User: The target is an HTH cro/C1-type domain-containing protein from Alphaproteobacteria.

Target sequence: MDLNEVMAVNLRRIRHGKKLTQEELAHRTGLSTRHIGAIERAEMSATLTVLGQISEALDIDPREFLANTSPT

Starting antibody Fv, numbered sequentially along each chain: VH: QVQLQQSGPRLVRPSQTLSLTCAISGDSVSSFLVAWSWIRQSPSRGLEWLGRTEYSYEPFDDYAVSVKSRITVNPDTSRNQFTLQLNSVTPEDTALYYCARGGDGEIPDLHVLNYWGQGTLVTVSS VL: QSALTQPASVSGSPGQSITISCTGTSSDIGGNMDVSWYQQHPDKAPKVLLYEVSRRPSGVSSRFSGSKSGNTASLTISGLQAEDQADYHCSSADTKERVVFGGGTKLTVL

Predicted complex (target, then binder):
């Protein structure tokens, strides 16, 4: 997986673990629901600024989005 | 090529559990960035999405509000399949049931269902 | 009851253009959610015709086009052909990522 795909998978996992919808995360970050969705589909490369906003909204270390823990 | 093969009974009695299986070839039920859904179709209600399972290092399920109290969608990695269980069925659950996959490299949207099983007509009757 | 509203039927003659509407709410079509369209021939599973409002998968004719304005999406079929006779379903996701479908539109080609 490329890094956009790694981030997409990790964002979906972390958001689900926090029991948030894409709409709720968008509200917390000030991003649009479509923007969150595009990141989670790996259709968009998140900027470092966006990564920071999402990390703060979720109260996590931004390095968790880049962790490659493939279950092969 | 991704192919979905459905199996399960065609007749179920009221109050019993409807169980259907969708066997996957050409992909894994634990692939990332895909989702595995059940849909049904009837003349009175048209297409109705029932629920899905997806995997992002852990399974995550979501269900339509109308069936949420009665439905489970289960992945089975050892058999590379996923199942539908719908409890306490009534004749209103009579429908053509489909399994489907959402997401791929061309159509990355997980809610866009681009691979479908062949369909199983399930009748709920005494 | 369908979450998205489509006309029950439309008809057209070969060579004409027709448009099928799909109306939802600000919580789905109107809320930055993508719209997809499915074509379904009798006794067949639905097939994706359009996704992300207007994008065509490989193998889908350019005679099929899509648009969206406010809470309403549209599928347009130009140069109508006999094999276009089918049911057409619109679909979107709501703000909770649950899939919703329109009631379906039966297209009859004279």
């Amino acid at each position: 997986m490329d890094l956009n795909e790694v981030m997409a998978v990790n964002l979906r996992r972390i958001r689900h673990g926090k029991k948030l919808t894409q709409e709720e995360l968008a509200h917390r970050t000030g991003l649009s629901t479509r923007h969150i969705g595009a990141i989670e589909r790996a259709e968009m490369s998140a900027t470092l600024t966006v990564l920071g906003q999402i990390s703060e909204a979720l109260d996590i270390d931004p390095r968790e989005f880049l962790a490659n823990t493939s279950p092969t | 090529q991704v192919q979905l093969q459905q199996s399960g009974p065609r007749l179920v009695r009221p109050s019993q559990t409807l169980s259907l299986t969708c066997a996957i070839s050409g992909d894994s039920v634990s692939s990332f960035l895909v989702a595995w859904s059940w849909i049904r179709q009837s003349p009175s209600r048209g297409l109705e999405w029932l629920g899905r399972t997806e995997y992002s290092y852990e399974p995550f399920d979501d269900y339509a509000v109308s069936v949420k109290s009665r439905i489970t969608v289960n992945p089975d990695t050892s058999r590379n399949q996923f199942t539908l269980q719908l409890n306490s069925v009534t004749p209103e659950d009579t429908a053509l049931y489909y399994c489907a996959r959402g997401g791929d490299g061309e159509i990355p949207d997980l809610h866009v269902l681009n691979y479908w099983g062949q369909g199983t007509l399930v009748t709920v009757s005494s | 009851q369908s979450a998205l509203t489509q006309p029950a039927s439309v008809s057209g003659s070969p060579g004409q253009s027709i448009t099928i509407s799909c109306t939802g709410t600000s919580s789905d079509i109107g809320g930055n959610m993508d719209v997809s369209w499915y074509q379904q021939h009798p006794d067949k599973a639905p097939k994706v015709l359009l996704y992300e409002v207007s994008r065509r998968p490989s193998g889908v004719s350019s005679r099929f086009s899509g648009s969206k304005s406010g809470n309403t999406a549209s599928l347009t079929i130009s140069g109508l052909q006999a094999e276009d006779q089918a049911d057409y379903h619109c679909s979107s996701a709501d703000t909770k990522e649950r899939v919703v479908f329109g009631g379906g539109t039966k297209l009859t080609v004279l």

Expert: All structures and outcomes here are inferred from computed predictions, and none is measured.

User: With the starting design as the template, what do heavy L33N and light E97Y do together?

Expert: Heavy L33 rests against target E5, A8 and V9. Light E97 forms salt bridges with target R12 and R15, touches Q22 and lies near the like-charged E40. The mutant underperforms the template by a wide margin in silico and has no reliable pose. Losing nonpolar contact, charge pairing or both could be responsible.

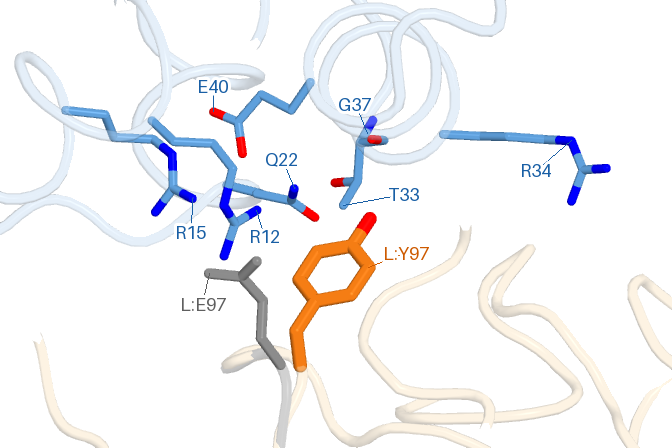
Light E97Y is overlaid on the template's pose, with the old side chain gray, the new one orange and target residues, including R12, R15 and Q22, blue. Only one of the repeated predictions is pictured each time, with dashes for its possible hydrogen bonds; the discussion ignores those that don't recur across predictions.

User: What about heavy Y55G?

Expert: Heavy Y55, in CDR-H2, has no consistent contact with the target. In silico, glycine underperforms badly, leaving the binder's placement uncertain. The contacts don't explain this, though tyrosine may support a loop shape that flexible glycine cannot hold.

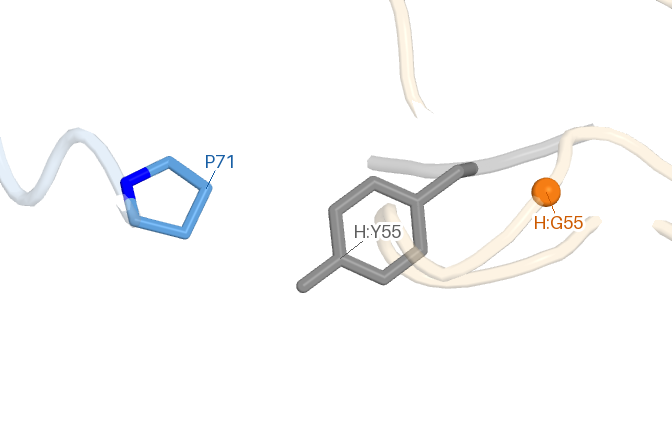
Heavy Y55G is overlaid on the template's pose, with target P71.

User: And heavy E54Y?

Expert: Heavy E54, in the same loop, makes a salt bridge with target R12. This mutant greatly underperforms in silico, and no dependable complex emerges. A bulky, neutral ring probably cannot stand in for a carboxylate beside that arginine.

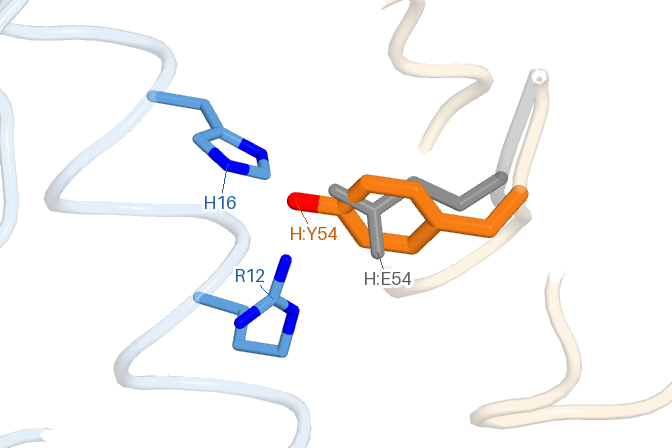
Heavy E54Y appears on the template's pose with target R12 and H16.

User: How does heavy D109L fare?

Expert: Heavy D109, in CDR-H3, lies against target R41. Leucine underperforms severely in silico, with no trustworthy pose. Aspartate may offer a useful negative charge near the arginine or help shape the loop.

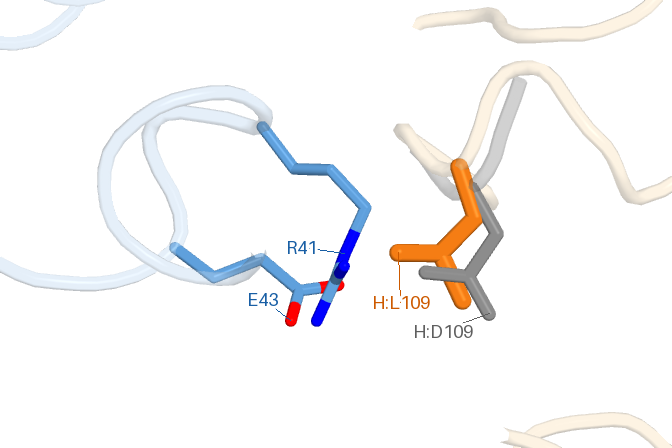
Heavy D109L is laid onto the template's pose beside target R41 and E43.

User: What happens with light K96S?

Expert: Light K96, in CDR-L3, contacts target T21. The mutant outperforms the template in silico and takes its place. Serine only grazes T21, while heavy E54 now packs against target R12 as well as pairing with its charge. Removing a long, positive side chain near an arginine-rich surface may be what helps.

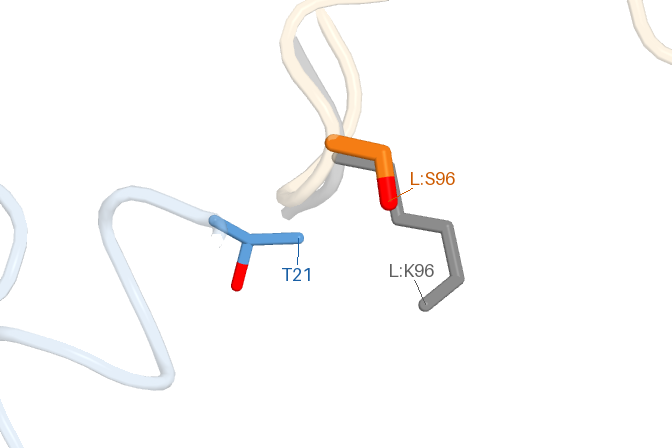
Light K96S is shown with target T21.

User: What about light D34N with light E97R?

Expert: Light D34, in CDR-L1, forms a salt bridge with target R34, and light E97 pairs with target R12 and R15. Together the replacements underperform heavily in silico, and the pose is unresolved. One removes a negative charge and the other reverses one, both facing arginines, so either could be to blame.

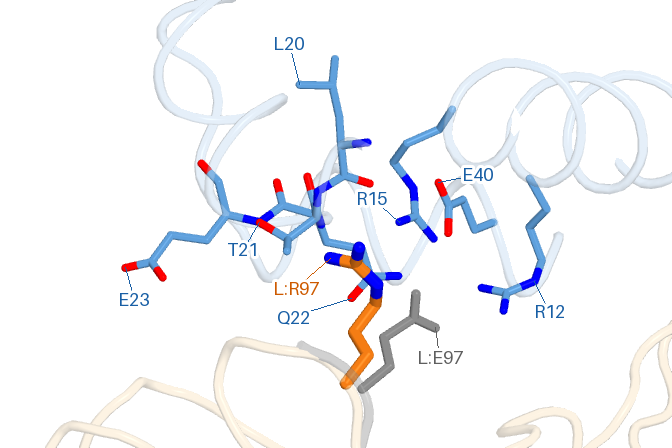
Light E97R is overlaid on the template's pose near target R12, R15, Q22 and E40.

User: And light E97M alone?

Expert: Besides pairing with target R12 and R15, light E97 touches target Q22 and sits near E40. Methionine underperforms by a large margin in silico and yields no reliable pose. The salt bridges apparently outweigh any repulsion from target E40, which fits the tyrosine and arginine mutants too.

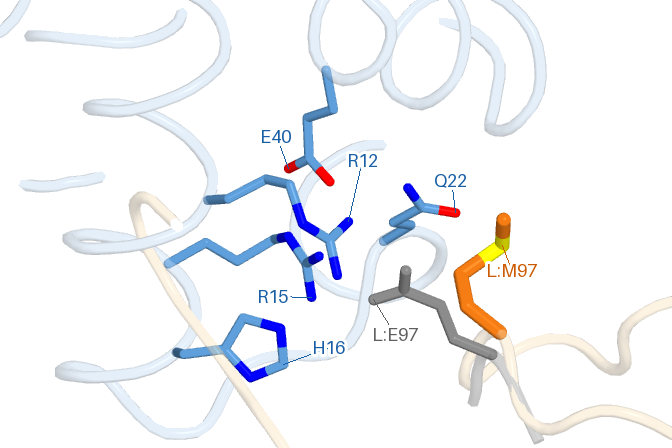
Light E97M appears on the template's pose with target R12, R15, Q22 and E40.

User: What does heavy F32Y do?

Expert: Heavy F32, in CDR-H1, sits against target M1 and V9. Tyrosine underperforms in silico. It touches the same residues, so the contacts offer no explanation, although a hydroxyl beside this nonpolar patch may carry a cost in this template.

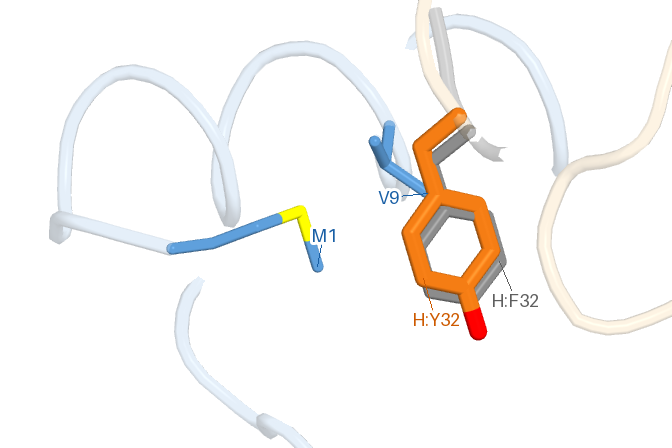
Heavy F32Y is shown with target M1 and V9.

User: How about heavy F60E?

Expert: Heavy F60, in CDR-H2, leans on target H16. In silico the mutant greatly underperforms, and its placement is uncertain. Glutamate probably cannot reproduce the broad, flat contact that an aromatic ring offers histidine.

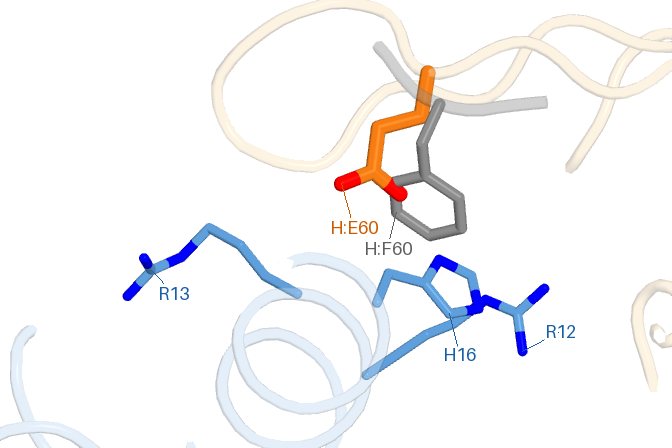
Heavy F60E is shown with target R12, R13 and H16.

User: What comes of light T95F?

Expert: In the template, light T95 of CDR-L3 touches target E23 and hydrogen-bonds to it. Phenylalanine underperforms sharply in silico, without a dependable pose. It lacks the hydroxyl, and its ring may be too large for this polar spot.

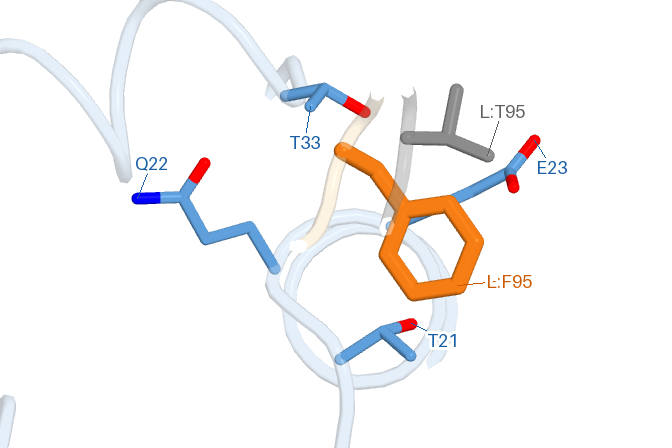
Light T95F is laid onto the template's pose near target T21, Q22, E23 and T33.

User: And light T95Y?

Expert: This replaces the same threonine against target E23, but retains a hydroxyl. It also underperforms by a wide margin in silico, with no settled pose. The two results suggest that ring size is the problem, and tyrosine's hydroxyl sits much farther out than threonine's.

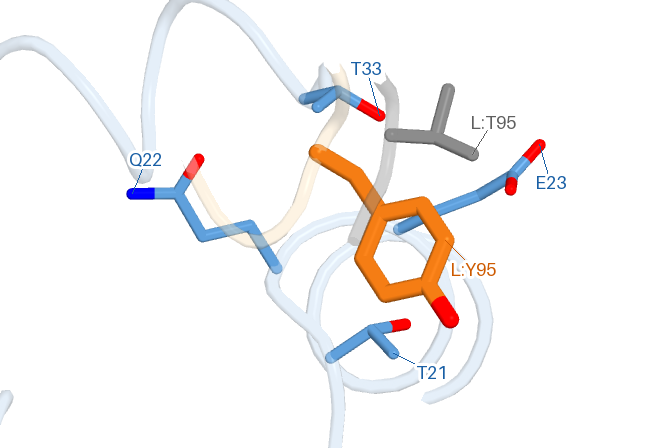
Light T95Y is laid onto the template's pose near target T21, Q22, E23 and T33.

User: How does light D34Y do?

Expert: Light D34 supplies the salt bridge to target R34. The mutant underperforms badly in silico and cannot be placed with confidence. Lost charge pairing is a likely cause, consistent with the mutant containing light D34N, and bulk may add to it.

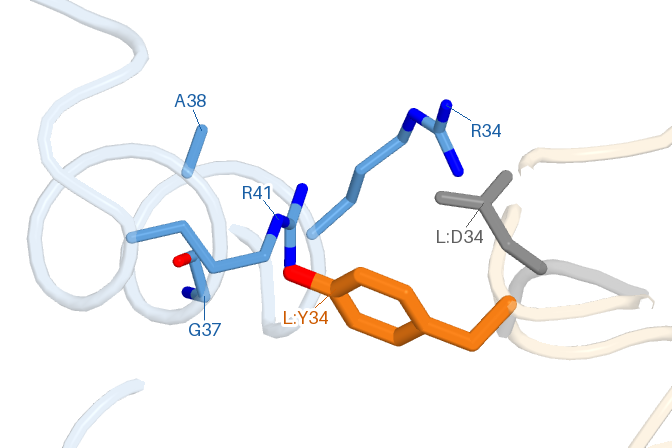
Light D34Y appears on the template's pose with target R34, G37, A38 and R41.

User: What about heavy E58I?

Expert: Heavy E58, in CDR-H2, rests against target R13. Isoleucine greatly underperforms in silico. It makes no lasting target contact, and heavy Y57 loses a hydrogen bond to target N68, although heavy P108 gains contact with target R41. Glutamate may suit the nearby arginine and help position the neighboring tyrosine.

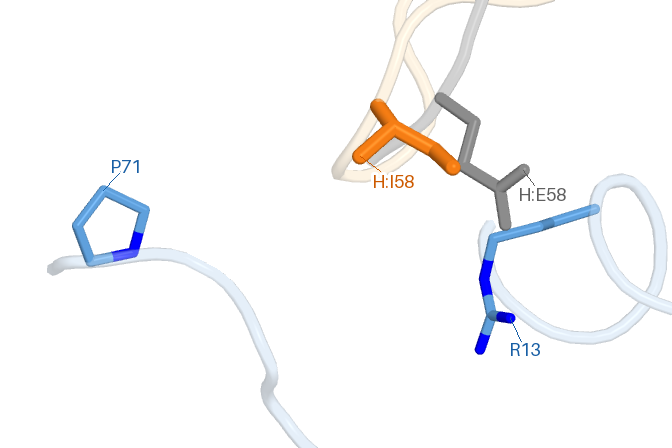
Heavy E58I is shown with target R13 and P71.

User: What happens with heavy P108R?

Expert: Heavy P108, in CDR-H3, touches target E43. In silico, arginine outperforms proline, and this mutant becomes the template. Heavy R108 keeps that contact and adds a hydrogen bond to the backbone of target A42. Its reach and positive charge plausibly suit a target loop bearing a glutamate.

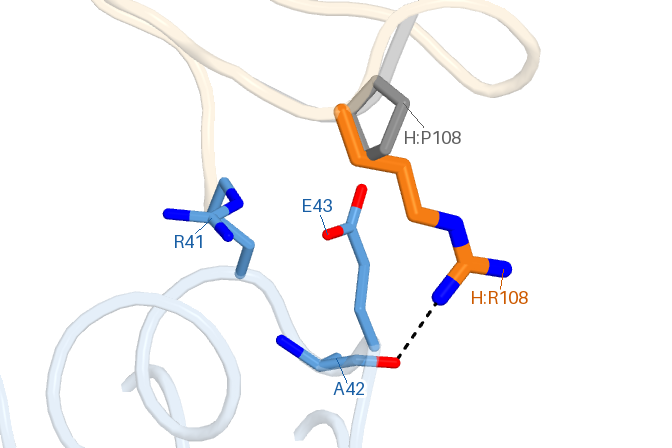
Heavy P108R is shown with target R41, A42 and E43.

User: And heavy S56Q with light M33Y?

Expert: Heavy S56, in CDR-H2, contacts target R13, while light M33, in CDR-L1, just brushes target R34. The pair outperforms the template in silico, and both replacements carry forward. Heavy Q56 lies against target V9 and R12, and light Y33 touches and hydrogen-bonds to target Q22. Heavy Y57 also gains contact with target M1, N10 and N68.

In exchange, heavy E54 and D109 lose their packing against target R12 and R41, respectively, and light T95 loses its hydrogen bond to target E23. The larger side chains may fill the interface better, but neither can be credited alone.

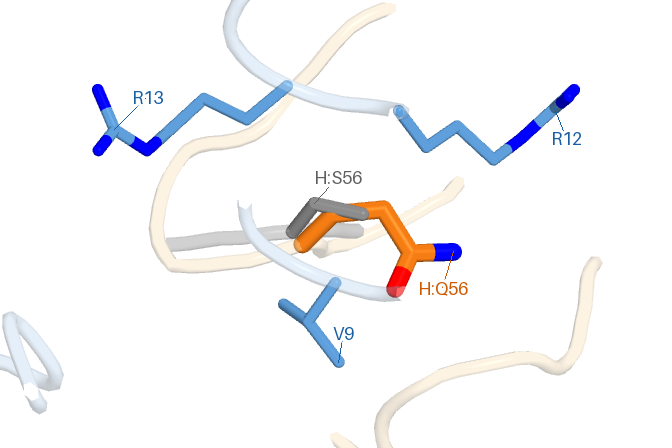
Heavy S56Q is shown with target V9, R12 and R13.

User: What does heavy D109K do?

Expert: Heavy D109 now only skims target R41. Lysine underperforms severely in silico, leaving no reliable pose. So faint a contact doesn't explain that, but alongside the leucine result it suggests a role for aspartate's charge or its effect on loop shape.

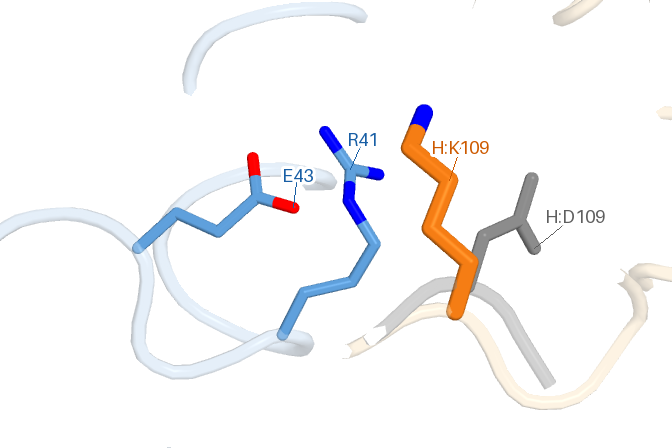
Heavy D109K is shown with target R41 and E43.

User: How does heavy F32Y fare in this template?

Expert: Heavy F32 still contacts target M1 and V9. This time tyrosine roughly ties in silico, and the template keeps phenylalanine. Tyrosine retains both contacts, while heavy R108 loses its hydrogen bond, which in this template goes to the backbone of target R41. The hydroxyl seems to add nothing in either background.

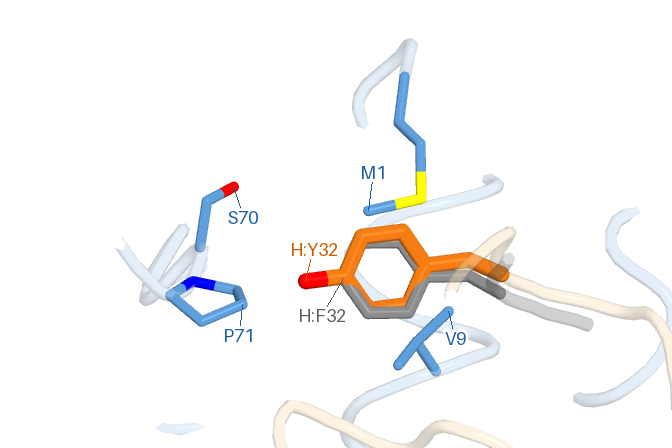
Heavy F32Y is shown with target M1, V9, S70 and P71.

User: What about heavy R108S with heavy L110W?

Expert: Heavy R108 hydrogen-bonds to the backbone of target R41 and touches E43, while heavy L110 rests on target R12. The combination underperforms in silico. Serine contacts target R41 and E43, hydrogen-bonding to the latter, and tryptophan spans target R12, E40 and R41. Heavy D109 regains contact with target R41, but heavy Y57 loses its packing with target M1, as does light Y33 with target Q22. Reshaping CDR-H3 may disturb the fit elsewhere, though the two effects cannot be separated.

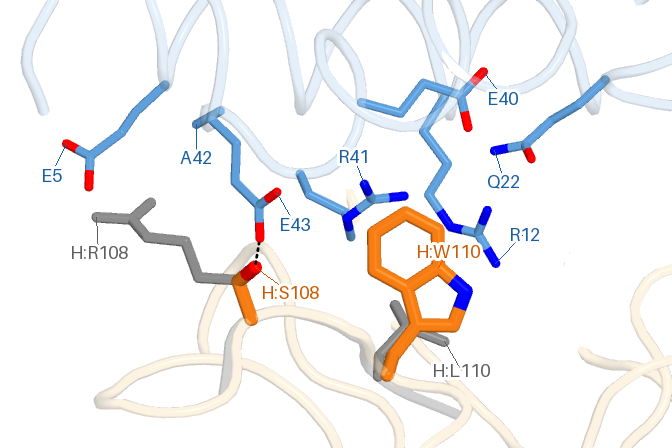
Heavy R108S and L110W are shown with target residues including R12, E40, R41 and E43.

User: Which design ranks highest overall?

Expert: The one carrying heavy S56Q and P108R with light M33Y and K96S. It far outperforms the starting design in silico, and its interface is predicted with confidence.

Its sequence is: VH: QVQLQQSGPRLVRPSQTLSLTCAISGDSVSSFLVAWSWIRQSPSRGLEWLGRTEYQYEPFDDYAVSVKSRITVNPDTSRNQFTLQLNSVTPEDTALYYCARGGDGEIRDLHVLNYWGQGTLVTVSS VL: QSALTQPASVSGSPGQSITISCTGTSSDIGGNYDVSWYQQHPDKAPKVLLYEVSRRPSGVSSRFSGSKSGNTASLTISGLQAEDQADYHCSSADTSERVVFGGGTKLTVL

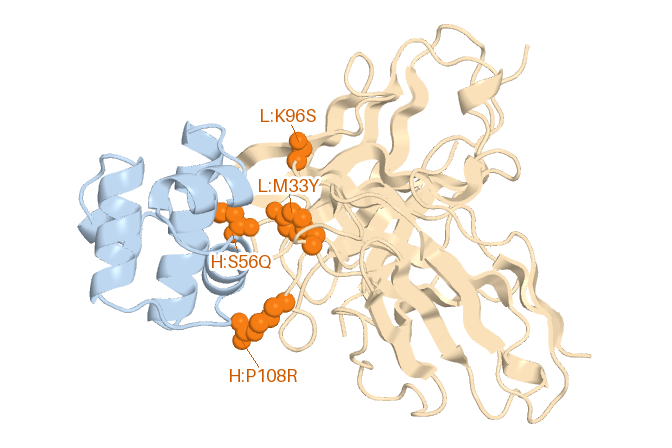
The whole complex shows the target in pale blue and the binder in pale orange, with side chains that differ from the start as orange spheres.

User: What does this target want from a binder?

Expert: The predictions favor acidic side chains facing the arginines on the target's helices: heavy E54 at R12, light E97 at R12 and R15, light D34 at R34, and heavy E58 at R13. They also favor keeping heavy D109 and Y55, despite little direct contact.

Nonpolar and aromatic side chains supply much of the modelled packing, with heavy F32, L33 and Y57 around target V9, heavy F60 on target R12 and H16, and heavy L110 on target R12. The predictions prefer arginine at heavy 108, reaching the target backbone near E43, and a small, neutral serine at light 96. Heavy Q56 and light Y33 are favored as a pair.

They disfavor removing or reversing those negative charges, placing large rings at light 95, and giving up the rings at heavy 55 and 60.